Q: How does a nanobody grip a site where greasy helical side chains lie among aspartates and glutamates? The target is an acyl carrier protein from Bacteroidota.

Target sequence: MEIKEFIEKFAEIFDETDASTLTPETKFREIDEWSSISALGVIALADEEFDVELSGSELRQVNTIQELYNLISSK

Starting nanobody: QVQLQESGGGLVQAGGSLTLSCAVSGLTSSIKLDGWFRQAPGKEREFVAAILKRGDNEYYTDSVKGRFTISRDNAKNTVFLQMNSLKPEDTAVYYCAALVRFRYLVKTGKRSGVYWGQGTQVTVSS

Co-folded model of the target and the binder:
Amino acid sequence: MEIKEFIEKFAEIFDETDASTLTPETKFREIDEWSSISALGVIALADEEFDVELSGSELRQVNTIQELYNLISSK
Amino acid sequence: QVQLQESGGGLVQAGGSLTLSCAVSGLTSSIKLDGWFRQAPGKEREFVAAILKRGDNEYYTDSVKGRFTISRDNAKNTVFLQMNSLKPEDTAVYYCAALVRFRYLVKTGKRSGVYWGQGTQVTVSS
């Protein structure tokens, strides 16, 4: 999966935030809609789309969408 | 649509135990994970525990690890939260939640991906 497609799927976690407002350099916790539910959404995305178990501690180690994509892709 | 109904709340002394239940109905095949959240008076709703539909992986907030256990009975479409060693700070309304698959949302992304129950009160007296 290419990063552009990843960004589109990542944006689906949110009701108000469009993929067009996001870049690989976006710090995802700084998205206005970000919450504890968003973190669960990322964990579910990793499981559903990548068949990857993403832990909360692993998620805390990354800050940008590019870093998140790299983390999930390396697993 | 997904509907959730909590039960099992009540008044309990510190150190005691309660089991919360969440009956889940409707389009349950669309659910990716089930969870429990809680809200104390004057505070924001906070995450307590979650269980993935696939693989049954469990996640807990730090303050409840070792005391609370989330589980699921797929035959009954019911999610449980076993709460042991309860403390007064655990007093809150507990909400069951279901996170549904976001990849089926229309391109607008405006539908909620989370369904909530009505809440059940847990009160822990000292």
């Amino acid at each position: 999966m290419e990063i552009k497609e990843f960004i589109e799927k990542f944006a689906e976690i949110f009701d108000e935030t469009d993929a067009s407002t996001l870049t690989p350099e976006t710090k995802f916790r700084e998205i206005d809609e970000w919450s504890s539910i968003s973190a669960l959404g990322v964990i579910a995305l990793a499981d559903e789309e990548f068949d990857v178990e993403l832990s909360g501690s692993e998620l805390r180690q990354v800050n940008t969408i590019q870093e998140l994509y790299n983390l999930i892709s390396s697993k | 649509q997904v509907q959730l109904q909590e039960s099992g709340g009540g008044l309990v002394q510190a150190g005691g135990s309660l089991t919360l239940s969440c009956a889940v109905s409707g389009l349950t095949s669309s659910i990716k994970l089930d969870g429990w959240f809680r809200q104390a008076p004057g505070k924001e709703r906070e995450f307590v525990a979650a269980i993935l539909k696939r693989g049954d992986n469990e996640y807990y907030t730090d303050s409840v690890k070792g005391r609370f256990t989330i589980s699921r009975d797929n035959a009954k479409n019911t999610v449980f939260l076993q709460m042991n060693s309860l403390k007064p700070e655990d007093t809150a309304v507990y909400y069951c939640a279901a996170l549904v698959r976001f990849r089926y949302l229309v391109k607008t992304g405006k539908r909620s991906g989370v369904y909530w129950g009505q809440g059940t009160q847990v009160t822990v007296s000292s």

A: It has to cover the hydrocarbon without leaving buried carboxylates short of partners. Every structure and binding outcome here is computed, not measured. Numbering runs sequentially along each chain, with no antibody scheme.

At the start, the binder's Leu33, Phe37, Phe47 and Trp116 cover the target's Ile37 and Leu40, while binder arginines meet nearby acids. All edits are to the binder, and each mutant is built on and compared with the best design so far.

Q: What happens with Leu33Tyr in CDR1, Arg54Lys and Tyr59Arg in CDR2, and Arg103Asn in CDR3?

A: The mutant is predicted to impair binding. The original residues touch the target's Leu40 and Ile43 and form salt bridges to Asp47, Asp51, Glu48 and Glu49. The mutant has no reliable placement, so the cause is unresolved.

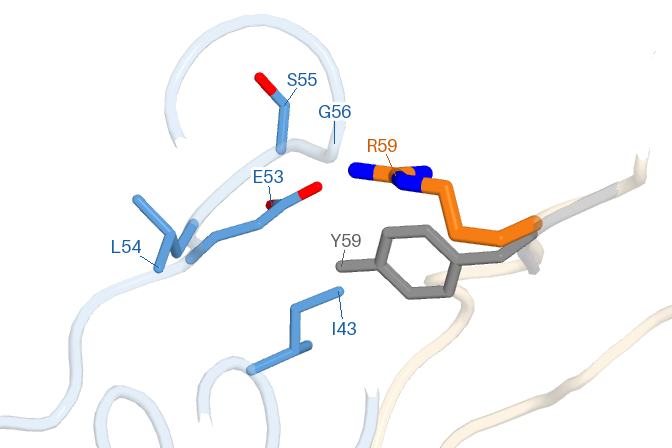
Tyr59Arg, overlaid on the earlier pose near target Ile43 and Leu54, with the old side chain gray, the new one orange and target residues blue. In every panel, a dashed line is a polar contact in that particular model; the text follows the consensus of the predictions, so the two can differ.

Q: And Phe102Arg, in CDR3?

A: The predicted effect is neutral. Phe102 has no consistent target contact, and the mutant's position is uncertain, so there is no evidence that the added charge finds a partner.

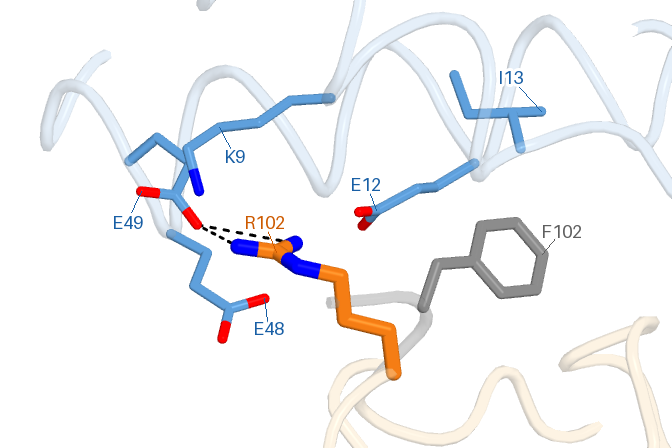
Phe102Arg near target Glu12, Ile13 and Glu48.

Q: What about Val114Phe, also in CDR3?

A: Predicted binding is essentially unchanged. Valine grazes the target's Ile37, whereas phenylalanine rests against it, and the binder's Ala50 and Arg101 gain contact with Leu40 and Glu48. More contact does not automatically help, and the starting design stays.

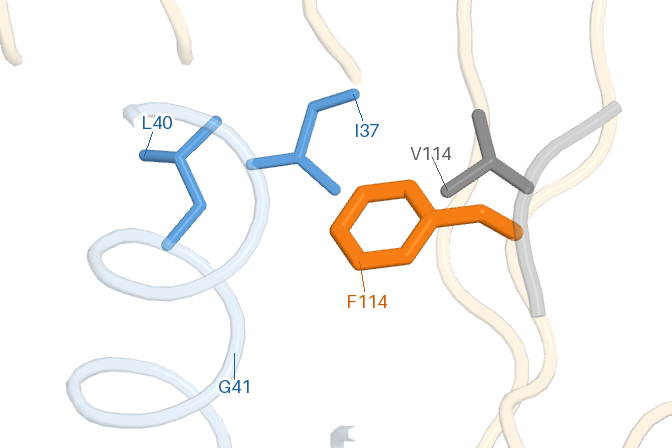
Val114Phe with target Ile37, Leu40 and Gly41.

Q: Suppose Leu33Met, Asn57Arg in CDR2, Arg103Lys and Arg111Tyr in CDR3 come together?

A: The predicted effect is negligible. Methionine keeps the contact with the target's Leu40, and Arg57 replaces a hydrogen bond to Glu53 with a salt bridge. Lys103 touches Glu12 but lacks the bridges to Glu48 and Glu49, and Tyr111 drops a faint contact with Asp15. Gains and losses may cancel.

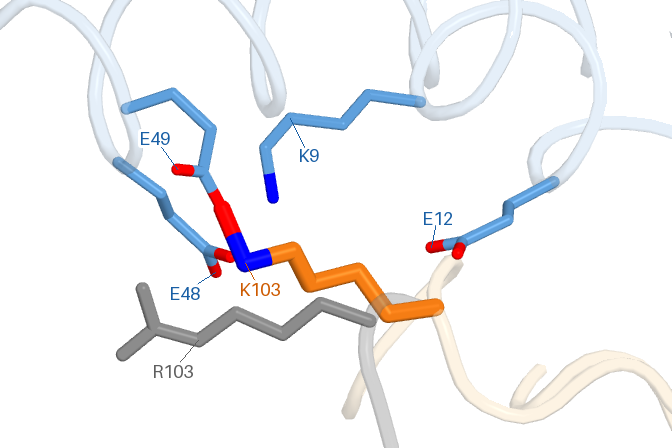
Arg103Lys among target Glu12, Glu48 and Glu49.

Q: How does Asn57Ile fare with the CDR3 edits Tyr104Arg, Arg111Lys and Ser112Ile?

A: This mutant is predicted to improve binding and becomes the best design so far. The pose shifts. Where Tyr104 had no steady partner, arginine hydrogen-bonds to the backbone of the target's Phe14 and Thr17 and lies against Asp15. Positions 111 and 112 only brushed Asp15 before. Now Lys111 contacts it and bridges to Glu16, while Ile112 meets Ile13. Ile57 still touches Glu53, without the hydrogen bond. Engaging the acidic loop plausibly helps, though no edit is isolated.

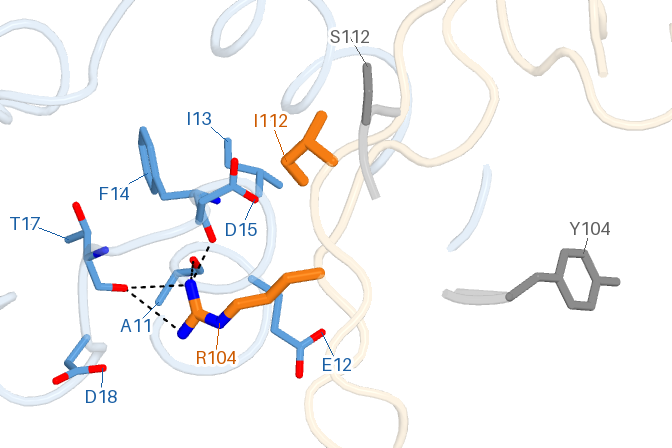
Tyr104Arg and Ser112Ile near target Ile13, Phe14, Asp15 and Thr17, with the old binder overlaid on the new pose.

Q: What of Leu52Phe in CDR2 with Leu99Pro, Phe102Gln and Arg103Asn in CDR3?

A: The predicted effect is negative. Beforehand, Leu52 lies against the target's Asp47, Leu99 skims Leu40, Phe102 now contacts Leu45 and Glu48, and Arg103 bridges to Glu12 and Glu49. No dependable pose emerges afterwards. Lost charge, lost aromatic surface or proline's backbone constraint could each contribute.

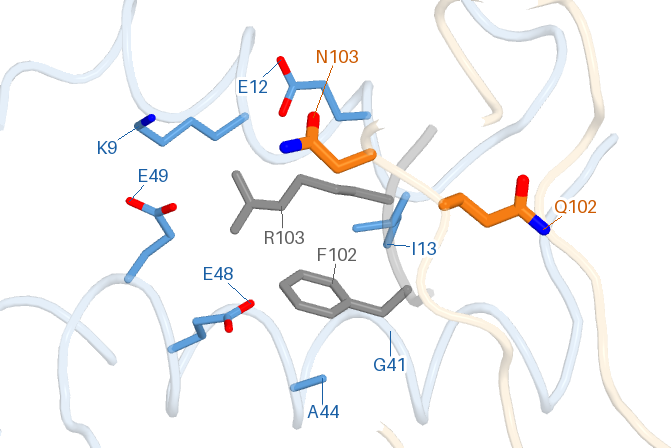
Arg103Asn and Phe102Gln, overlaid on the earlier pose near target Glu12, Glu48 and Glu49.

Q: And Leu52Val, Arg103His and Ile112His?

A: Together they are predicted to impair binding. The mutant cannot be placed with confidence. Mostly uncharged histidine is probably a poor substitute for arginine beside the target's Glu12 and Glu49, and it is more polar than the isoleucine that met Ile13.

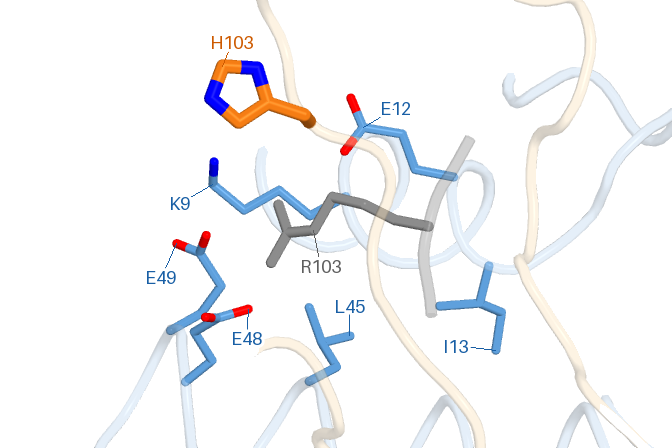
Arg103His, overlaid on the earlier pose near target Glu12 and Glu49.

Q: What does Leu52Val do alone?

A: It makes no real difference to predicted binding and is not kept. The shorter valine only grazes the target's Ile43 and Asp47, while the binder's Phe37 gains contact with Ser36. This tolerance points to the histidines, alone or in combination with valine, as the previous mutant's problem.

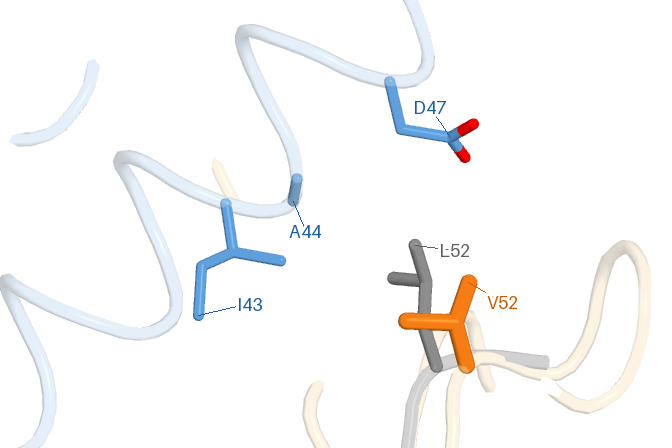
Leu52Val beside target Ile43, Ala44 and Asp47.

Q: How about Tyr59Val, Arg103Lys and Arg104Lys?

A: Binding is predicted to be impaired, with no trustworthy pose. Valine removes the ring that touches the target's Ile43 and Ser55. The lysines keep their charge but lack arginine's broad hydrogen-bonding group, which at position 104 engages the backbone of Phe14 and Thr17. Either loss might matter.

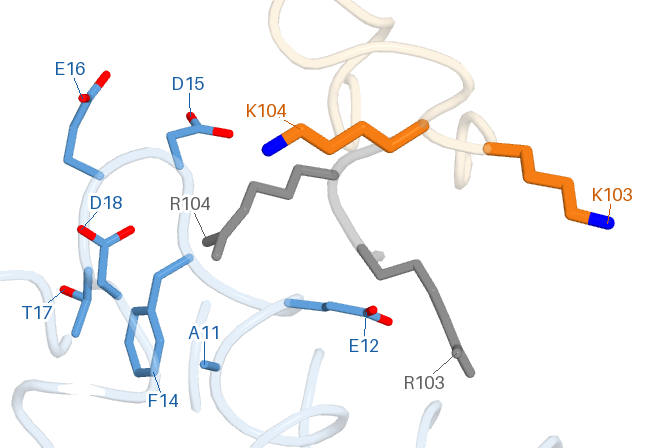
Arg104Lys and Arg103Lys, overlaid on the earlier pose near target Glu12, Phe14 and Thr17.

Q: And Leu33Ala, Ala50Tyr in CDR2, Leu52Arg and Ile112Val?

A: The predicted effect is strongly negative. Leu33 and Ala50 both contact the target's Leu40, so shrinking one and enlarging the other may spoil that fit. The residues meeting Asp47 and Ile13 change too, and without a credible pose this remains conjecture.

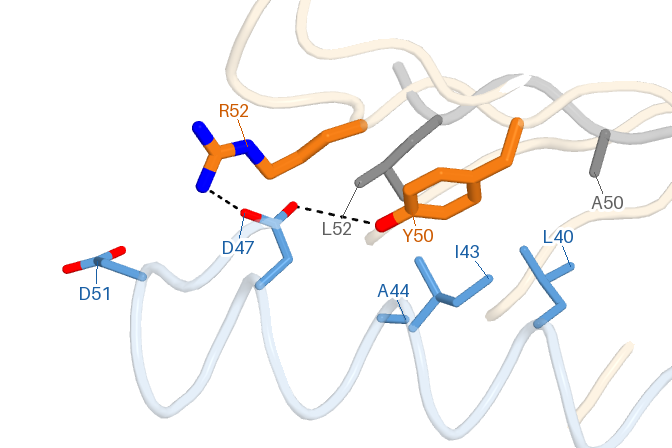
Leu52Arg and Ala50Tyr near target Leu40, Ile43 and Asp47.

Q: What does Val106Asp in CDR3 do?

A: It is predicted to improve binding, giving a new best design so far. Neither valine nor aspartate makes steady target contact, although the binder's Arg101 gains a salt bridge to Glu12. The effect may be indirect, through loop shape, since no contact at this position explains it.

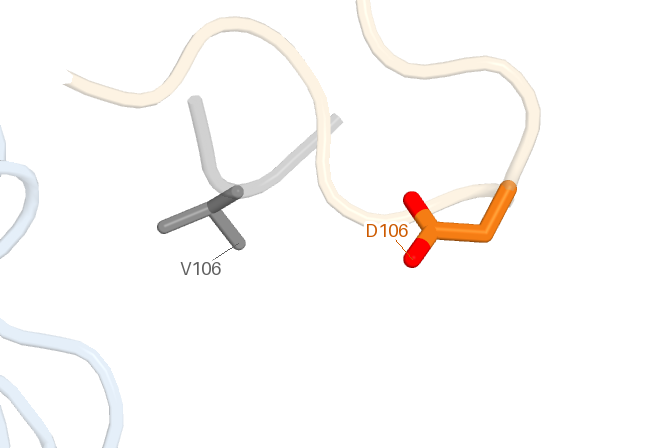
Val106Asp, with the old binder overlaid on the new pose and no target residue close enough to draw.

Q: What about Thr28Ile and Lys32Arg in CDR1 with Gly55Ser in CDR2?

A: The predicted effect is strongly positive, and all three are carried forward. Arg32 keeps lysine's salt bridge to the target's Glu48 and also lies against Ala44. Ser55 offers Asp47 a hydrogen bond where glycine had no steady contact, while position 28 remains without a partner. The binder's Lys110 gains a bridge to Glu16, and Arg101 loses those to Glu12 and Glu49. A closer fit along the helix is a reasonable explanation, but the credit cannot be divided.

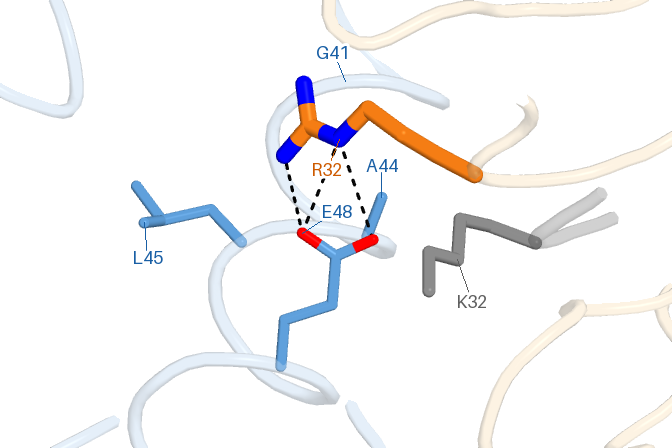
Lys32Arg beside target Ala44 and Glu48.

Q: And Tyr59Trp alone?

A: It is predicted to impair binding severely. Tyrosine contacts the target's Ile43 and Leu54 and hydrogen-bonds to the Leu54 backbone. Tryptophan touches Leu40, Ile43, Ser55 and Gly56 but loses that bond. The binder's Arg32 also leaves Ala44, and Lys110 leaves Glu16. Tyrosine's hydroxyl and size both seem to suit this spot.

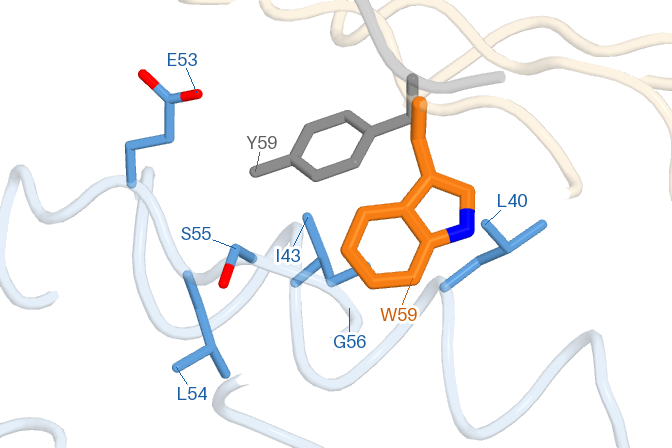
Tyr59Trp near target Ile43, Leu54, Ser55 and Gly56.

Q: What comes of Ile31Val and Asp34Thr in CDR1 with Gly113Gln in CDR3?

A: The predicted effect is negative, although none of these positions steadily touches the target before or after. The binder's Ile112 gains a backbone hydrogen bond to Glu12 and contact with Ile13, while Lys110 loses Glu16. Loop rearrangement is possible, but the contacts give no clear cause.

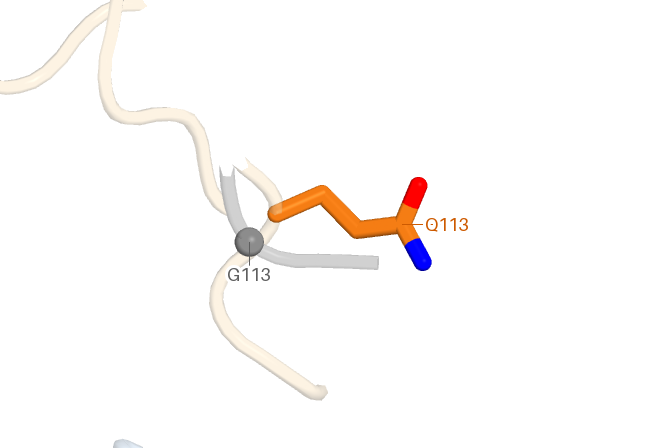
Gly113Gln, with no target residue near enough to draw.

Q: How do Arg32Ile, Leu33Ile, Tyr59Trp and Arg101Pro fare?

A: They are predicted to impair binding greatly. The pose moves, and the salt bridges from positions 32 and 101 to the target's Glu48 disappear, as does Lys110's to Glu16. Ile33 retains Leu40, but Trp59 again lacks the Leu54 hydrogen bond. Tyr59Trp is very costly alone, so the other edits' share is unclear.

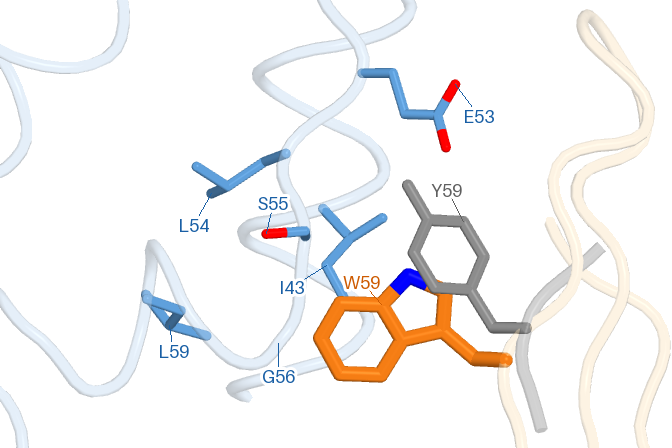
Tyr59Trp near target Ile43, Ser55, Gly56 and Leu59.

Q: And Arg32Val, Arg54Ser and Ile112His?

A: The predicted effect is negative. Val32 still touches the target's Ala44 and Glu48 but cannot form a salt bridge. Ser54 hydrogen-bonds to Glu48, giving up arginine's bridges to Asp47 and Asp51 and its bond to the Asp47 backbone. Position 112 skims Asp15 either way, and the binder's Leu52 gains Ala44. Lost charge pairing is the likeliest cause.

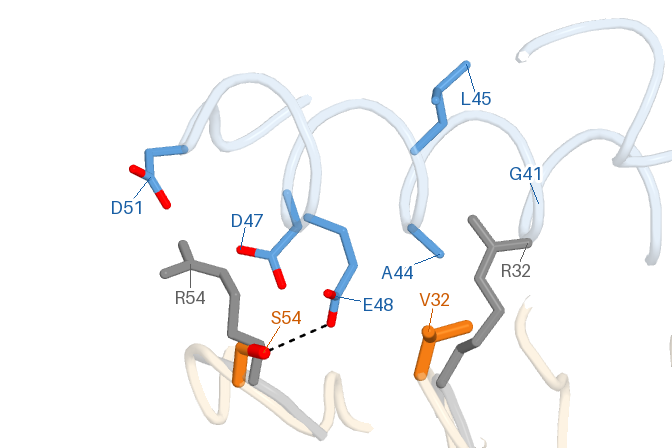
Arg32Val and Arg54Ser near target Ala44, Asp47, Glu48 and Asp51.

Q: Which design is best overall?

A: The one carrying Thr28Ile, Lys32Arg, Gly55Ser, Asn57Ile, Tyr104Arg, Val106Asp, Arg111Lys and Ser112Ile. It is predicted to bind far better than the start, with a confidently modelled interface.

Its sequence: QVQLQESGGGLVQAGGSLTLSCAVSGLISSIRLDGWFRQAPGKEREFVAAILKRSDIEYYTDSVKGRFTISRDNAKNTVFLQMNSLKPEDTAVYYCAALVRFRRLDKTGKKIGVYWGQGTQVTVSS

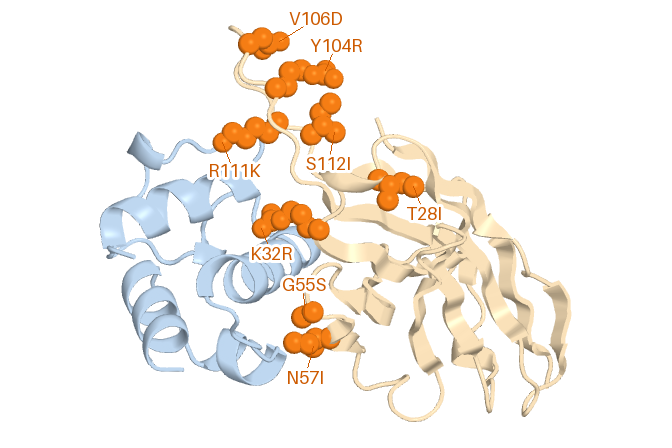
The final complex, with the target pale blue, the binder pale orange and side chains that differ from the start as orange spheres.

Q: What does this target want from a binder?

A: The predictions favor a hydrophobic center ringed by partners for the acids. The binder's Leu33, Phe37, Phe47 and Trp116 cover the target's Ile37 and Leu40. Leu52 and Tyr59 meet Ile43, with tyrosine also bonding to the Leu54 backbone. Around them, Arg32 and Arg101 pair with Glu48, Arg54 pairs with Asp47 and Asp51, and Ser55 donates a hydrogen bond to Asp47. Lys110 and Lys111 reach the loop at Glu16 and Asp15.

Valine is tolerated at binder position 52, and extra bulk at 114 brings no predicted gain. The predictions argue against tryptophan at 59 and, less directly, against stripping the arginines at 32 and 54 or drastically resizing the side chains around the target's Leu40. They also favor attention to loop residues such as Asp106, which can matter without steadily touching the target.